The target is an N-acetyltransferase from Corynebacterium.

Target sequence: MEQTSSPGTNAAQGDSRLEVSRTESSYLLDVEGQRAGFADFLDRGEVRDFNHTVVFPEFRGRGLSAPLIEGALQDTRRAGLKVRPTCSAVARFIEGNPEYQDLVVQEG

Starting nanobody, numbered sequentially along the chain: QVQLQESGGGLVQAGGSLRLSCVASGRTSSLDLMVWFRQAPGKERKFVAAIYDKSVAYAESVKGRFTISRDNAKNTVHLQMNSLKPEDTAVYYCHSMERNKYPDYWGKGTQVTVSS

Predicted complex (target, then binder):
């Protein structure tokens, strides 16, 4: 989705107030300041293994796992790591967004 | 600034119940997301249940049997585990992530063993 109709303010704004942040072991999704979910991971060498994706029930049905997972994958790329999509939500996201397929580690 | 201590584990027969507690100390009024994980011998750590404010989420394998709750007056998160099965045998870990906080907080774990 492209943001071409935004007001001409000095602040950069998307269509939503989504924030993806990272801790030692998880990516967190906040929607308008409320924790909507998280995606945990375990690093093994140069591979980030995404094990679980959780979206709280009040936030389900809105497609919010997608921005969480995309933020996580973009950060993982910036870190120079590969991805093991152990979590089915991450695997399905990559299947639907082939630009992230180059991150997937080849099992061999 | 936060320390987590789990308790309430032990040995129980299949079909039985246990109540785990995770007591937080330090700056506990800022704790947002609290999560229980479990790890069986030789297995990867698995998500069990999470609580954020009044919202709760469960792994499918425990839904309907386990209940997570929070007692803010005692800075404690509980995991009520009913209808226990041998596959629930694991070390159970309490985990906390605060908004914009790094690093994460982990307890040392409490052993749960379910005998057939």
């Amino acid at each position: 989705m492209e943001q071409t109709s935004s007001p001409g303010t000095n602040a950069a704004q998307g269509d939503s107030r989504l924030e993806v942040s990272r801790t030692e072991s998880s990516y967190l999704l906040d929607v308008e300041g409320q924790r909507a979910g998280f995606a945990d991971f375990l690093d093994r060498g140069e591979v980030r293994d995404f094990n679980h994706t959780v979206v709280f029930p009040e936030f389900r049905g809105r497609g919010l796992s997608a921005p969480l997972i995309e933020g996580a994958l973009q950060d993982t790329r910036r870190a120079g790591l590969k991805v093991r999509p152990t979590c089915s939500a991450v695997a399905r996201f990559i299947e639907g967004n082939p630009e992230y397929q180059d991150l997937v580690v080849q099992e061999g | 600034q936060v320390q987590l201590q789990e308790s309430g584990g032990g040995l129980v027969q299949a079909g039985g119940s246990l109540r785990l507690s995770c007591v937080a100390s330090g700056r506990t009024s800022s704790l947002d997301l609290m999560v229980w994980f479990r790890q069986a011998p030789g297995k990867e750590r698995k998500f069990v249940a999470a609580i954020y404010d009044k919202s709760v989420a469960y792994a499918e394998s425990v839904k309907g049997r386990f209940t997570i709750s929070r007692d803010n007056a005692k800075n404690t998160v509980h995991l009520q585990m009913n209808s226990l099965k041998p596959e629930d045998t694991a070390v159970y870990y309490c985990h906390s992530m605060e908004r914009n906080k790094y690093p994460d907080y982990w307890g040392k774990g409490t052993q749960v063993t379910v005998s057939s």

All structures and binding outcomes here are computed predictions, with no affinity measurements behind them.

## Design 1: P103S

P103S, in CDR3, left predicted affinity about the same. The proline had rested against the target's loop residue E24, whereas serine found no lasting partner. The binder's Y102 also left E24, so packing there seemed dispensable. The starting nanobody remained the reference.

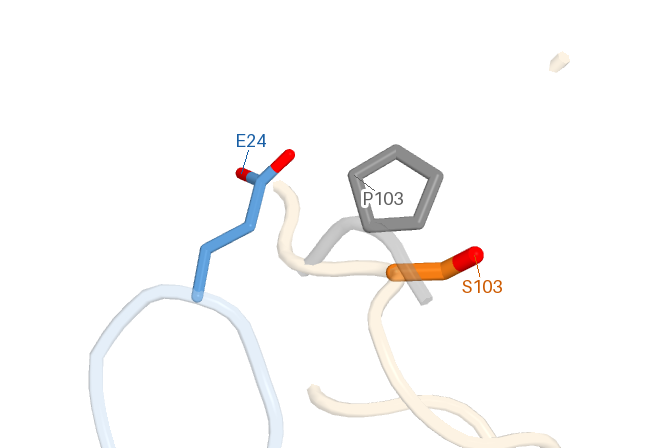
P103S beside target E24, with the old side chain gray, the new one orange and target residues blue. Here and below, any dashes link polar atoms that lie close in one sampled model; only those that persist from model to model count as bonds in the text.

## Design 2: S55T/D104E

With S55T in CDR2 and D104E in CDR3, predicted affinity was far lower. S55 had touched target F56 and hydrogen-bonded to E58, while D104 had hydrogen-bonded to target T23 and S25. Both changes added bulk at polar contacts, but the model could not place this binder reliably, and neither could be blamed separately.

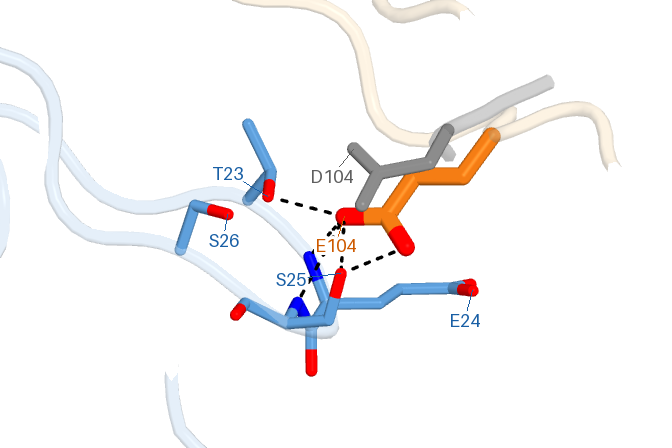
D104E with target residues T23, E24, S25 and S26.

## Design 3: E98P/Y102T

The CDR3 pair E98P/Y102T made the nanobody more likely to bind, by the model. Position 98 only grazed the target before and after, and threonine gave up the tyrosine's packing on target E24. These contacts did not explain the gain. Proline may have stiffened the loop, or removing a negative charge may have suited the acidic target. This design became the reference.

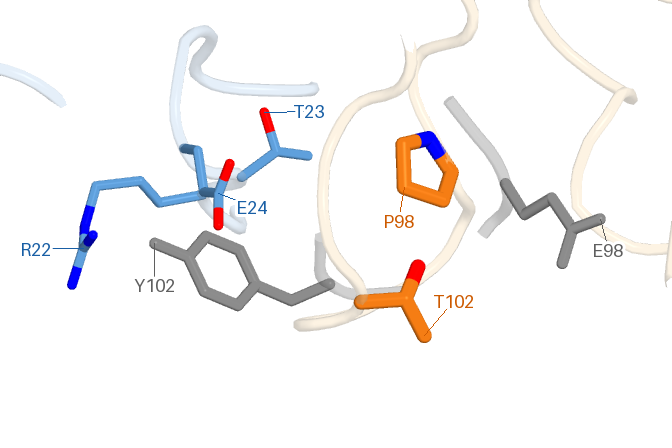
E98P/Y102T with target residues R22, T23 and E24.

## Design 4: D104E

D104E alone lowered predicted affinity. Glutamate kept the hydrogen bonds to target T23 and S25 and added one to the E24 backbone, still close to that residue's negative charge. However, the binder's H95 lost its hydrogen bond to target S25. The longer side chain may have fitted poorly with this version of CDR3.

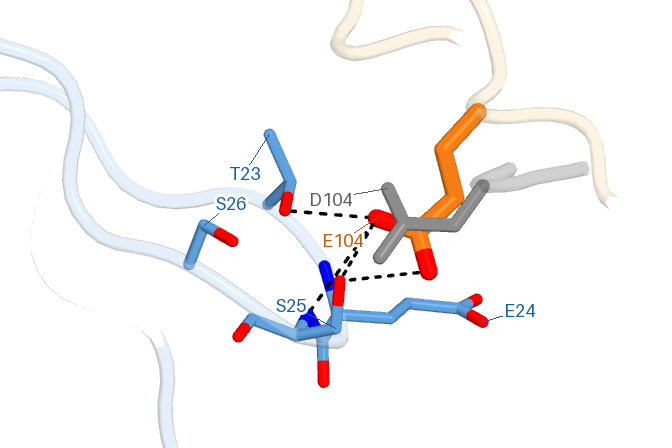
D104E beside the target loop from T23 to S26.

## Design 5: R99Y/D104E

Combining R99Y with D104E also gave lower predicted affinity. In CDR3, R99 had only brushed target S21, L28 and R35, and tyrosine brushed just R35. E104 again bonded to the T23–S25 loop. Removing a positive charge near R35 might have been expected to help, but it did not rescue D104E.

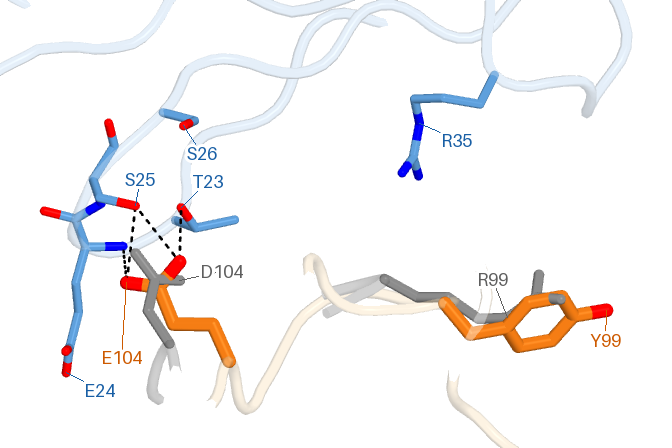
R99Y/D104E with target residues T23 to S26 and R35.

## Design 6: L33V

L33V, in CDR1, left the binder far less likely to bind, by the model. Leucine had lain against target R35, F38 and F56. The shorter valine lost F38, as did the binder's V35, and the bond from binder H95 to target S25 disappeared. Valine, which branches close to the backbone, probably filled this site poorly.

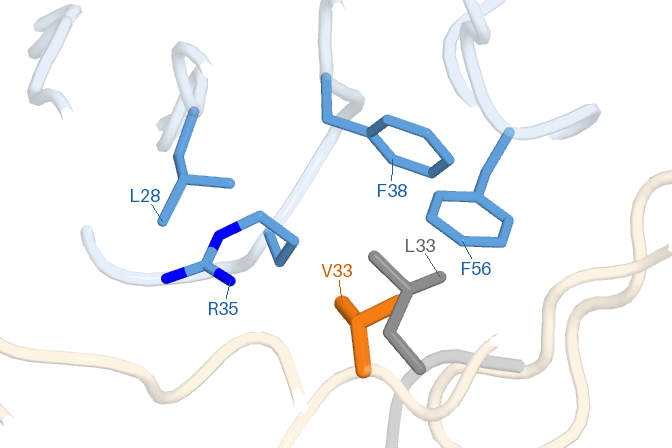
L33V among target residues L28, R35, F38 and F56.

## Design 7: L31K/R99Y

Predicted affinity was essentially unchanged by L31K in CDR1 together with R99Y. Neither leucine nor lysine at position 31 held on to the target, and Y99 merely skimmed target R35. Some packing elsewhere, on target L28, Q34 and R35, was lost without evident cost. Both positions appeared peripheral, and design 3 stayed the reference.

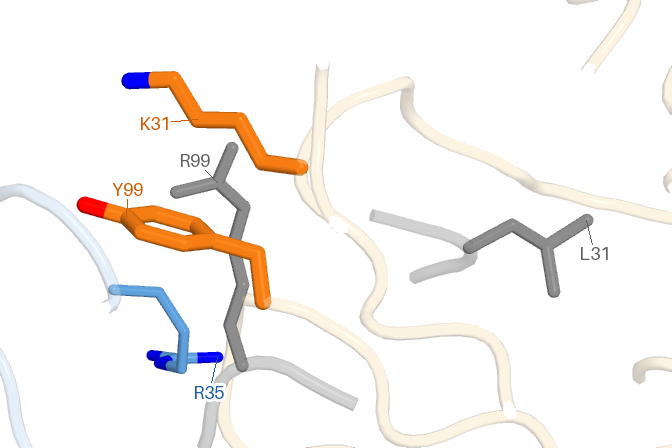
L31K/R99Y near target R35, with the old binder superimposed on the new pose.

## Design 8: M97V/D104E

M97V/D104E, both in CDR3, raised predicted affinity. Methionine had stretched across target S26, L28 and F38, whereas valine sat against T23. E104 bonded to and packed along the T23–S25 loop, and the binder's K101 now hydrogen-bonded to target S21 and lay against L28.

This design differed from design 4 only by M97V, so valine made the difference when E104 was present. The smaller residue may have let CDR3 settle differently, bringing K101 into reach. Both changes passed into the new reference.

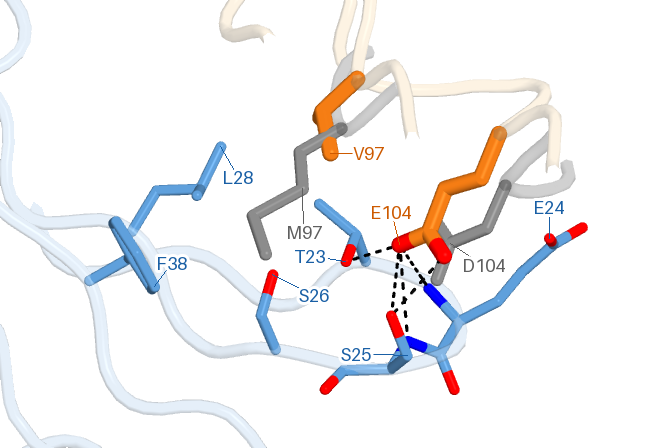
M97V/D104E with target residues T23 to S26, L28 and F38.

## Design 9: A57D/R99Y

A57D, in CDR2, paired with R99Y sent predicted affinity sharply down. Alanine had packed on target F56. Aspartate kept that contact, reached V54 and formed a salt bridge with R60, while Y99 made backbone hydrogen bonds with target G33 and R35. The binder's V97 left T23. Stripping water from a carboxylate beside nonpolar side chains may have cost more than the new bonds repaid.

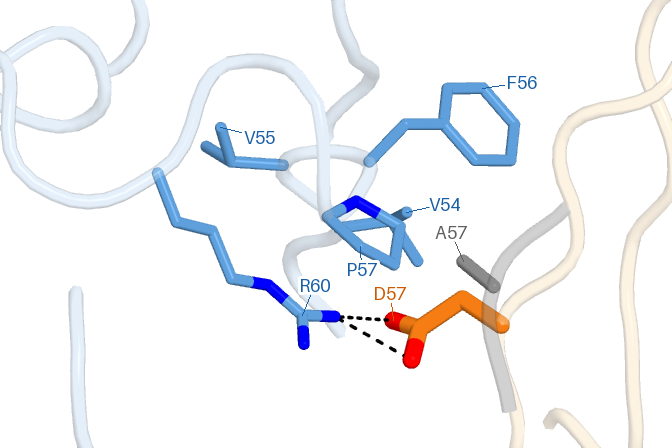
A57D with target residues V54, V55, F56, P57 and R60.

## Design 10: A57D/V97L

By the model, A57D/V97L was much less likely to bind. D57 again paired with target R60 beside V54 and F56. Leucine at 97 traded target T23 for S26 and F38, resembling the earlier methionine, and the binder's K101 lost S21 and L28. This fitted the idea that bulk at 97 hindered K101, though either change could have caused the drop.

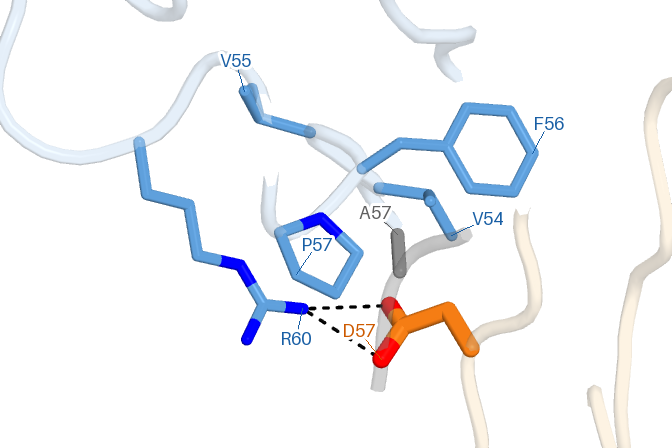
A57D beside the target stretch from V54 to P57, and R60.

## Design 11: L33V

L33V, repeated on the newer reference, again gave far lower predicted affinity. This time valine kept the leucine's contacts with target F38 and F56 and added R35, so losing F38 could not be the whole explanation. Meanwhile, the binder's K101 came away from target S21 and L28. Both L33V designs had disturbed CDR3 contacts, suggesting that position 33 also supported that loop.

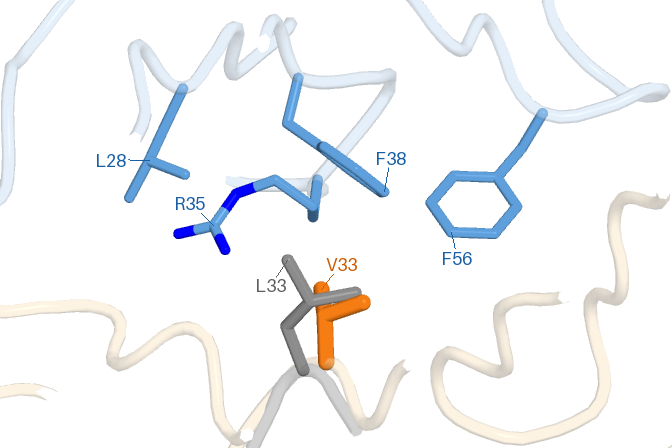
L33V with target residues L28, R35, F38 and F56.

## Design 12: V56T/A57D

The CDR2 pair V56T/A57D lowered predicted affinity greatly. The binder shifted on the target, and D57 left F56 to hydrogen-bond with S88. Threonine lost the valine's faint contact with target F56 and P57, and the framework's F47 came off target F38 and V54. Making this stretch more polar apparently unsettled the hydrophobic packing.

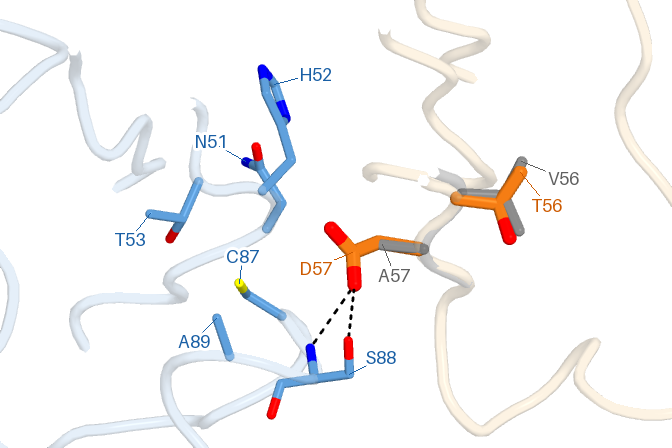
V56T/A57D with target N51 to T53 and C87 to A89, the old binder overlaid on the new pose.

## Design 13: R99Y/N100G

R99Y/N100G, in CDR3, was less likely to bind, by the model. Position 99 exchanged a glancing contact with target R35 for one with G33, and position 100 had no stable partner either way. The neighboring K101, however, lost target S21 and L28. Glycine may have loosened the loop that presented this lysine, although its effect was not isolated.

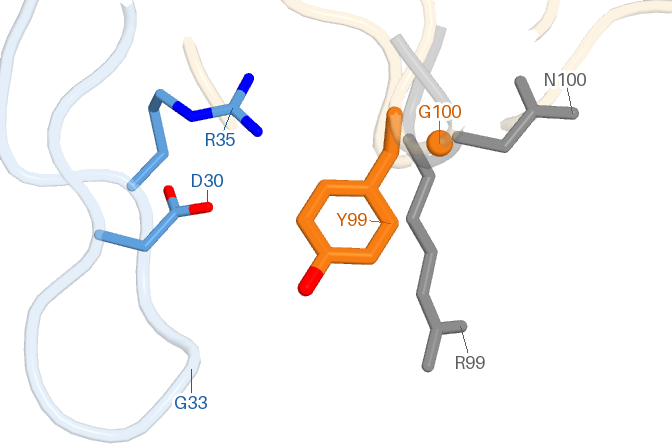
R99Y/N100G with target residues D30, G33 and R35.

## Design 14: L33Q

Predicted affinity rose with L33Q in CDR1. Leucine had packed on target F38 and F56; glutamine kept F38, released F56 and hydrogen-bonded to R35. Its longer, polar-tipped side chain probably suited a site where an aromatic ring bordered an arginine. The gain came despite lost packing on target D40 and T23 elsewhere, and this design became the reference.

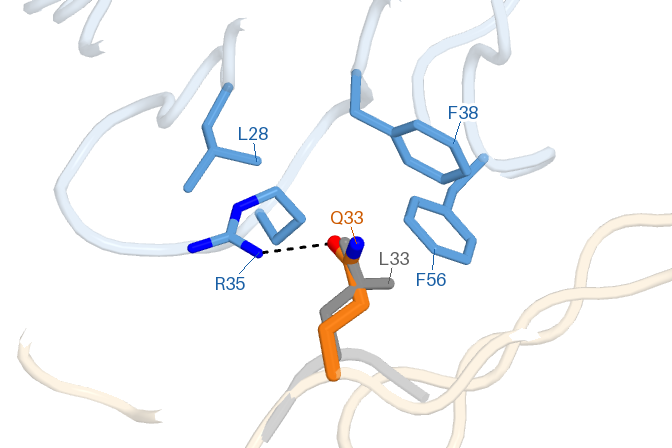
L33Q among target residues L28, R35, F38 and F56.

## Design 15: K101T

K101T, in CDR3, made binding far less likely, by the model. Lysine had hydrogen-bonded to target S21, laid its hydrocarbon chain on L28 and formed a salt bridge with D30. Threonine, short and neutral, kept none of these. A new salt bridge between binder R45 and target D40 did not compensate, suggesting that the lysine was an anchor.

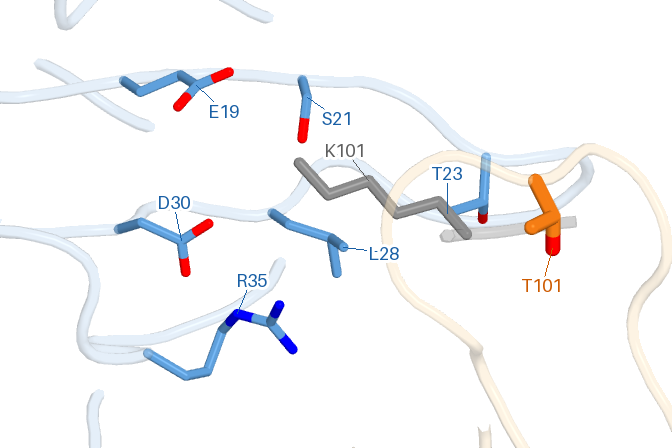
K101T with target residues E19, S21, T23, L28, D30 and R35.

## Design 16: Q33V/V56T

Q33V in CDR1 with V56T in CDR2 brought a large fall in predicted affinity, and no dependable pose emerged. Valine could not supply the glutamine's hydrogen bond to target R35, while V56 had only skimmed target F56 and P57. The result agreed with the earlier valines at 33, though V56T may have contributed.

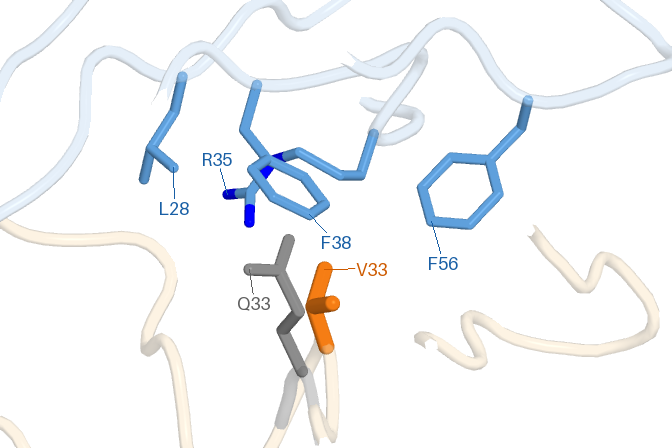
Q33V with target residues L28, R35, F38 and F56.

## Design 17: A57D/T102E

Predicted affinity was much lower for A57D in CDR2 with T102E in CDR3. The model found no reliable arrangement, so the new contacts were unknown. Alanine had sat against target F56, and threonine had grazed target E24. Placing carboxylates beside an aromatic ring and another acid could have been unfavorable at both sites.

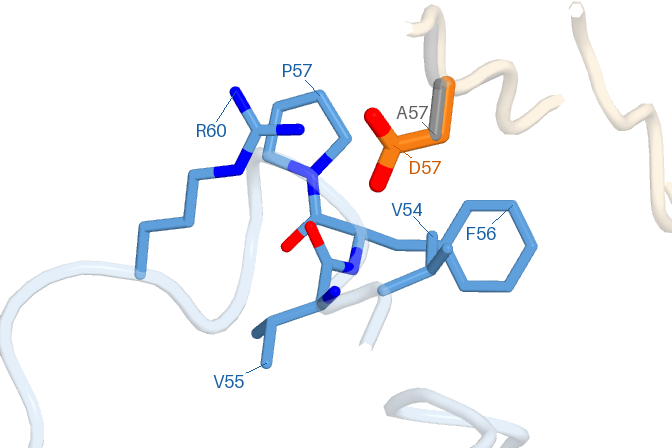
A57D near target V54, F56 and R60, with the variant overlaid on the earlier design's pose.

## Design 18: Y52F/E104K

Y52F in CDR2 with E104K in CDR3 was far less likely to bind, by the model, which could not settle on a pose. Y52 had packed on target Q34, R35 and F56, and phenylalanine removed only its hydroxyl. Lysine might have complemented target E24, but could not accept hydrogen bonds from the T23–S25 loop as glutamate could. That loss was a plausible cause, though the changes were not tested apart.

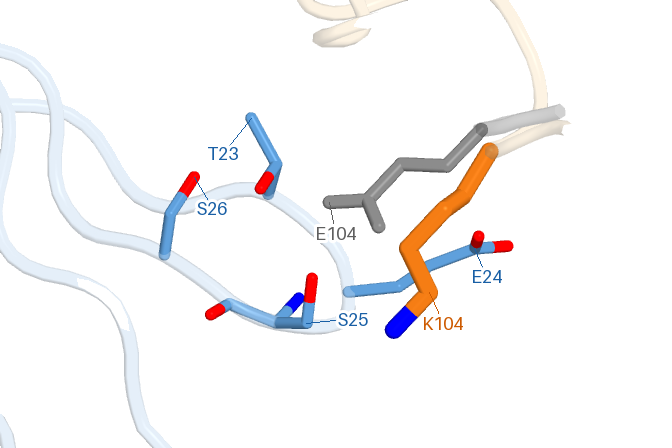
E104K near target T23 to S26, with the variant overlaid on the earlier design's pose.

## Design 19: Y52R

Y52R alone lowered predicted affinity. Arginine kept the tyrosine's packing on target R35 and F56, lost Q34, and gained a hydrogen bond to the R35 backbone and a salt bridge with E58. Elsewhere, binder A57 left target F56, and binder F47 lost its backbone bond to target H52. The flat ring probably seated this region better than a flexible, charged chain.

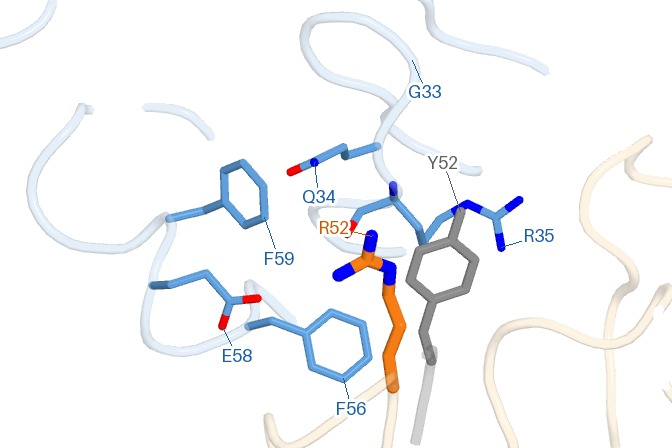
Y52R with target residues G33, Q34, R35, F56, E58 and F59.

## What the predictions favor

Design 14 was the best overall. It carried L33Q/M97V/E98P/Y102T/D104E, with a confidently modelled interface and far higher predicted affinity than the starting nanobody.

Final sequence: QVQLQESGGGLVQAGGSLRLSCVASGRTSSLDQMVWFRQAPGKERKFVAAIYDKSVAYAESVKGRFTISRDNAKNTVHLQMNSLKPEDTAVYYCHSVPRNKTPEYWGKGTQVTVSS

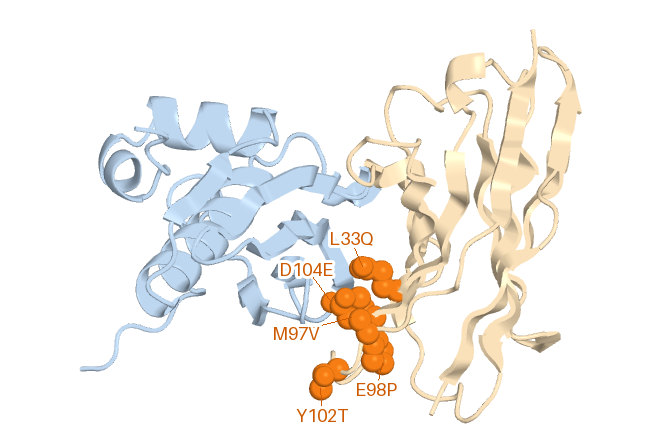
The final complex, with the target pale blue, the binder pale orange and side chains changed from the start as orange spheres.

The predictions favored a binder that covered the target's F38, V54 and F56 with aromatic and small nonpolar side chains: F47, A50, Y52 and A57. Polar partners bordered this patch, with binder Q33 bonding to target R35, binder S55 to target E58, and binder E44 to target R44. Positions 44, 47 and 50 were never varied, so their roles rested on modelled contacts alone.

In CDR3, the model favored a long, positive side chain at 101, reaching across target L28 to S21 and D30. An acid at 104 held the target's T23–S25 loop, with glutamate favored only alongside the small V97. P98 and T102 helped as a pair.

The predictions argued against valine at 33, arginine at 52 and threonine at 101. Aspartate at 57 fared badly in every pairing, although it was never tested alone. New salt bridges did not rescue designs that lost packing or displaced K101, so the model favored keeping the hydrophobic patch covered and that lysine in place.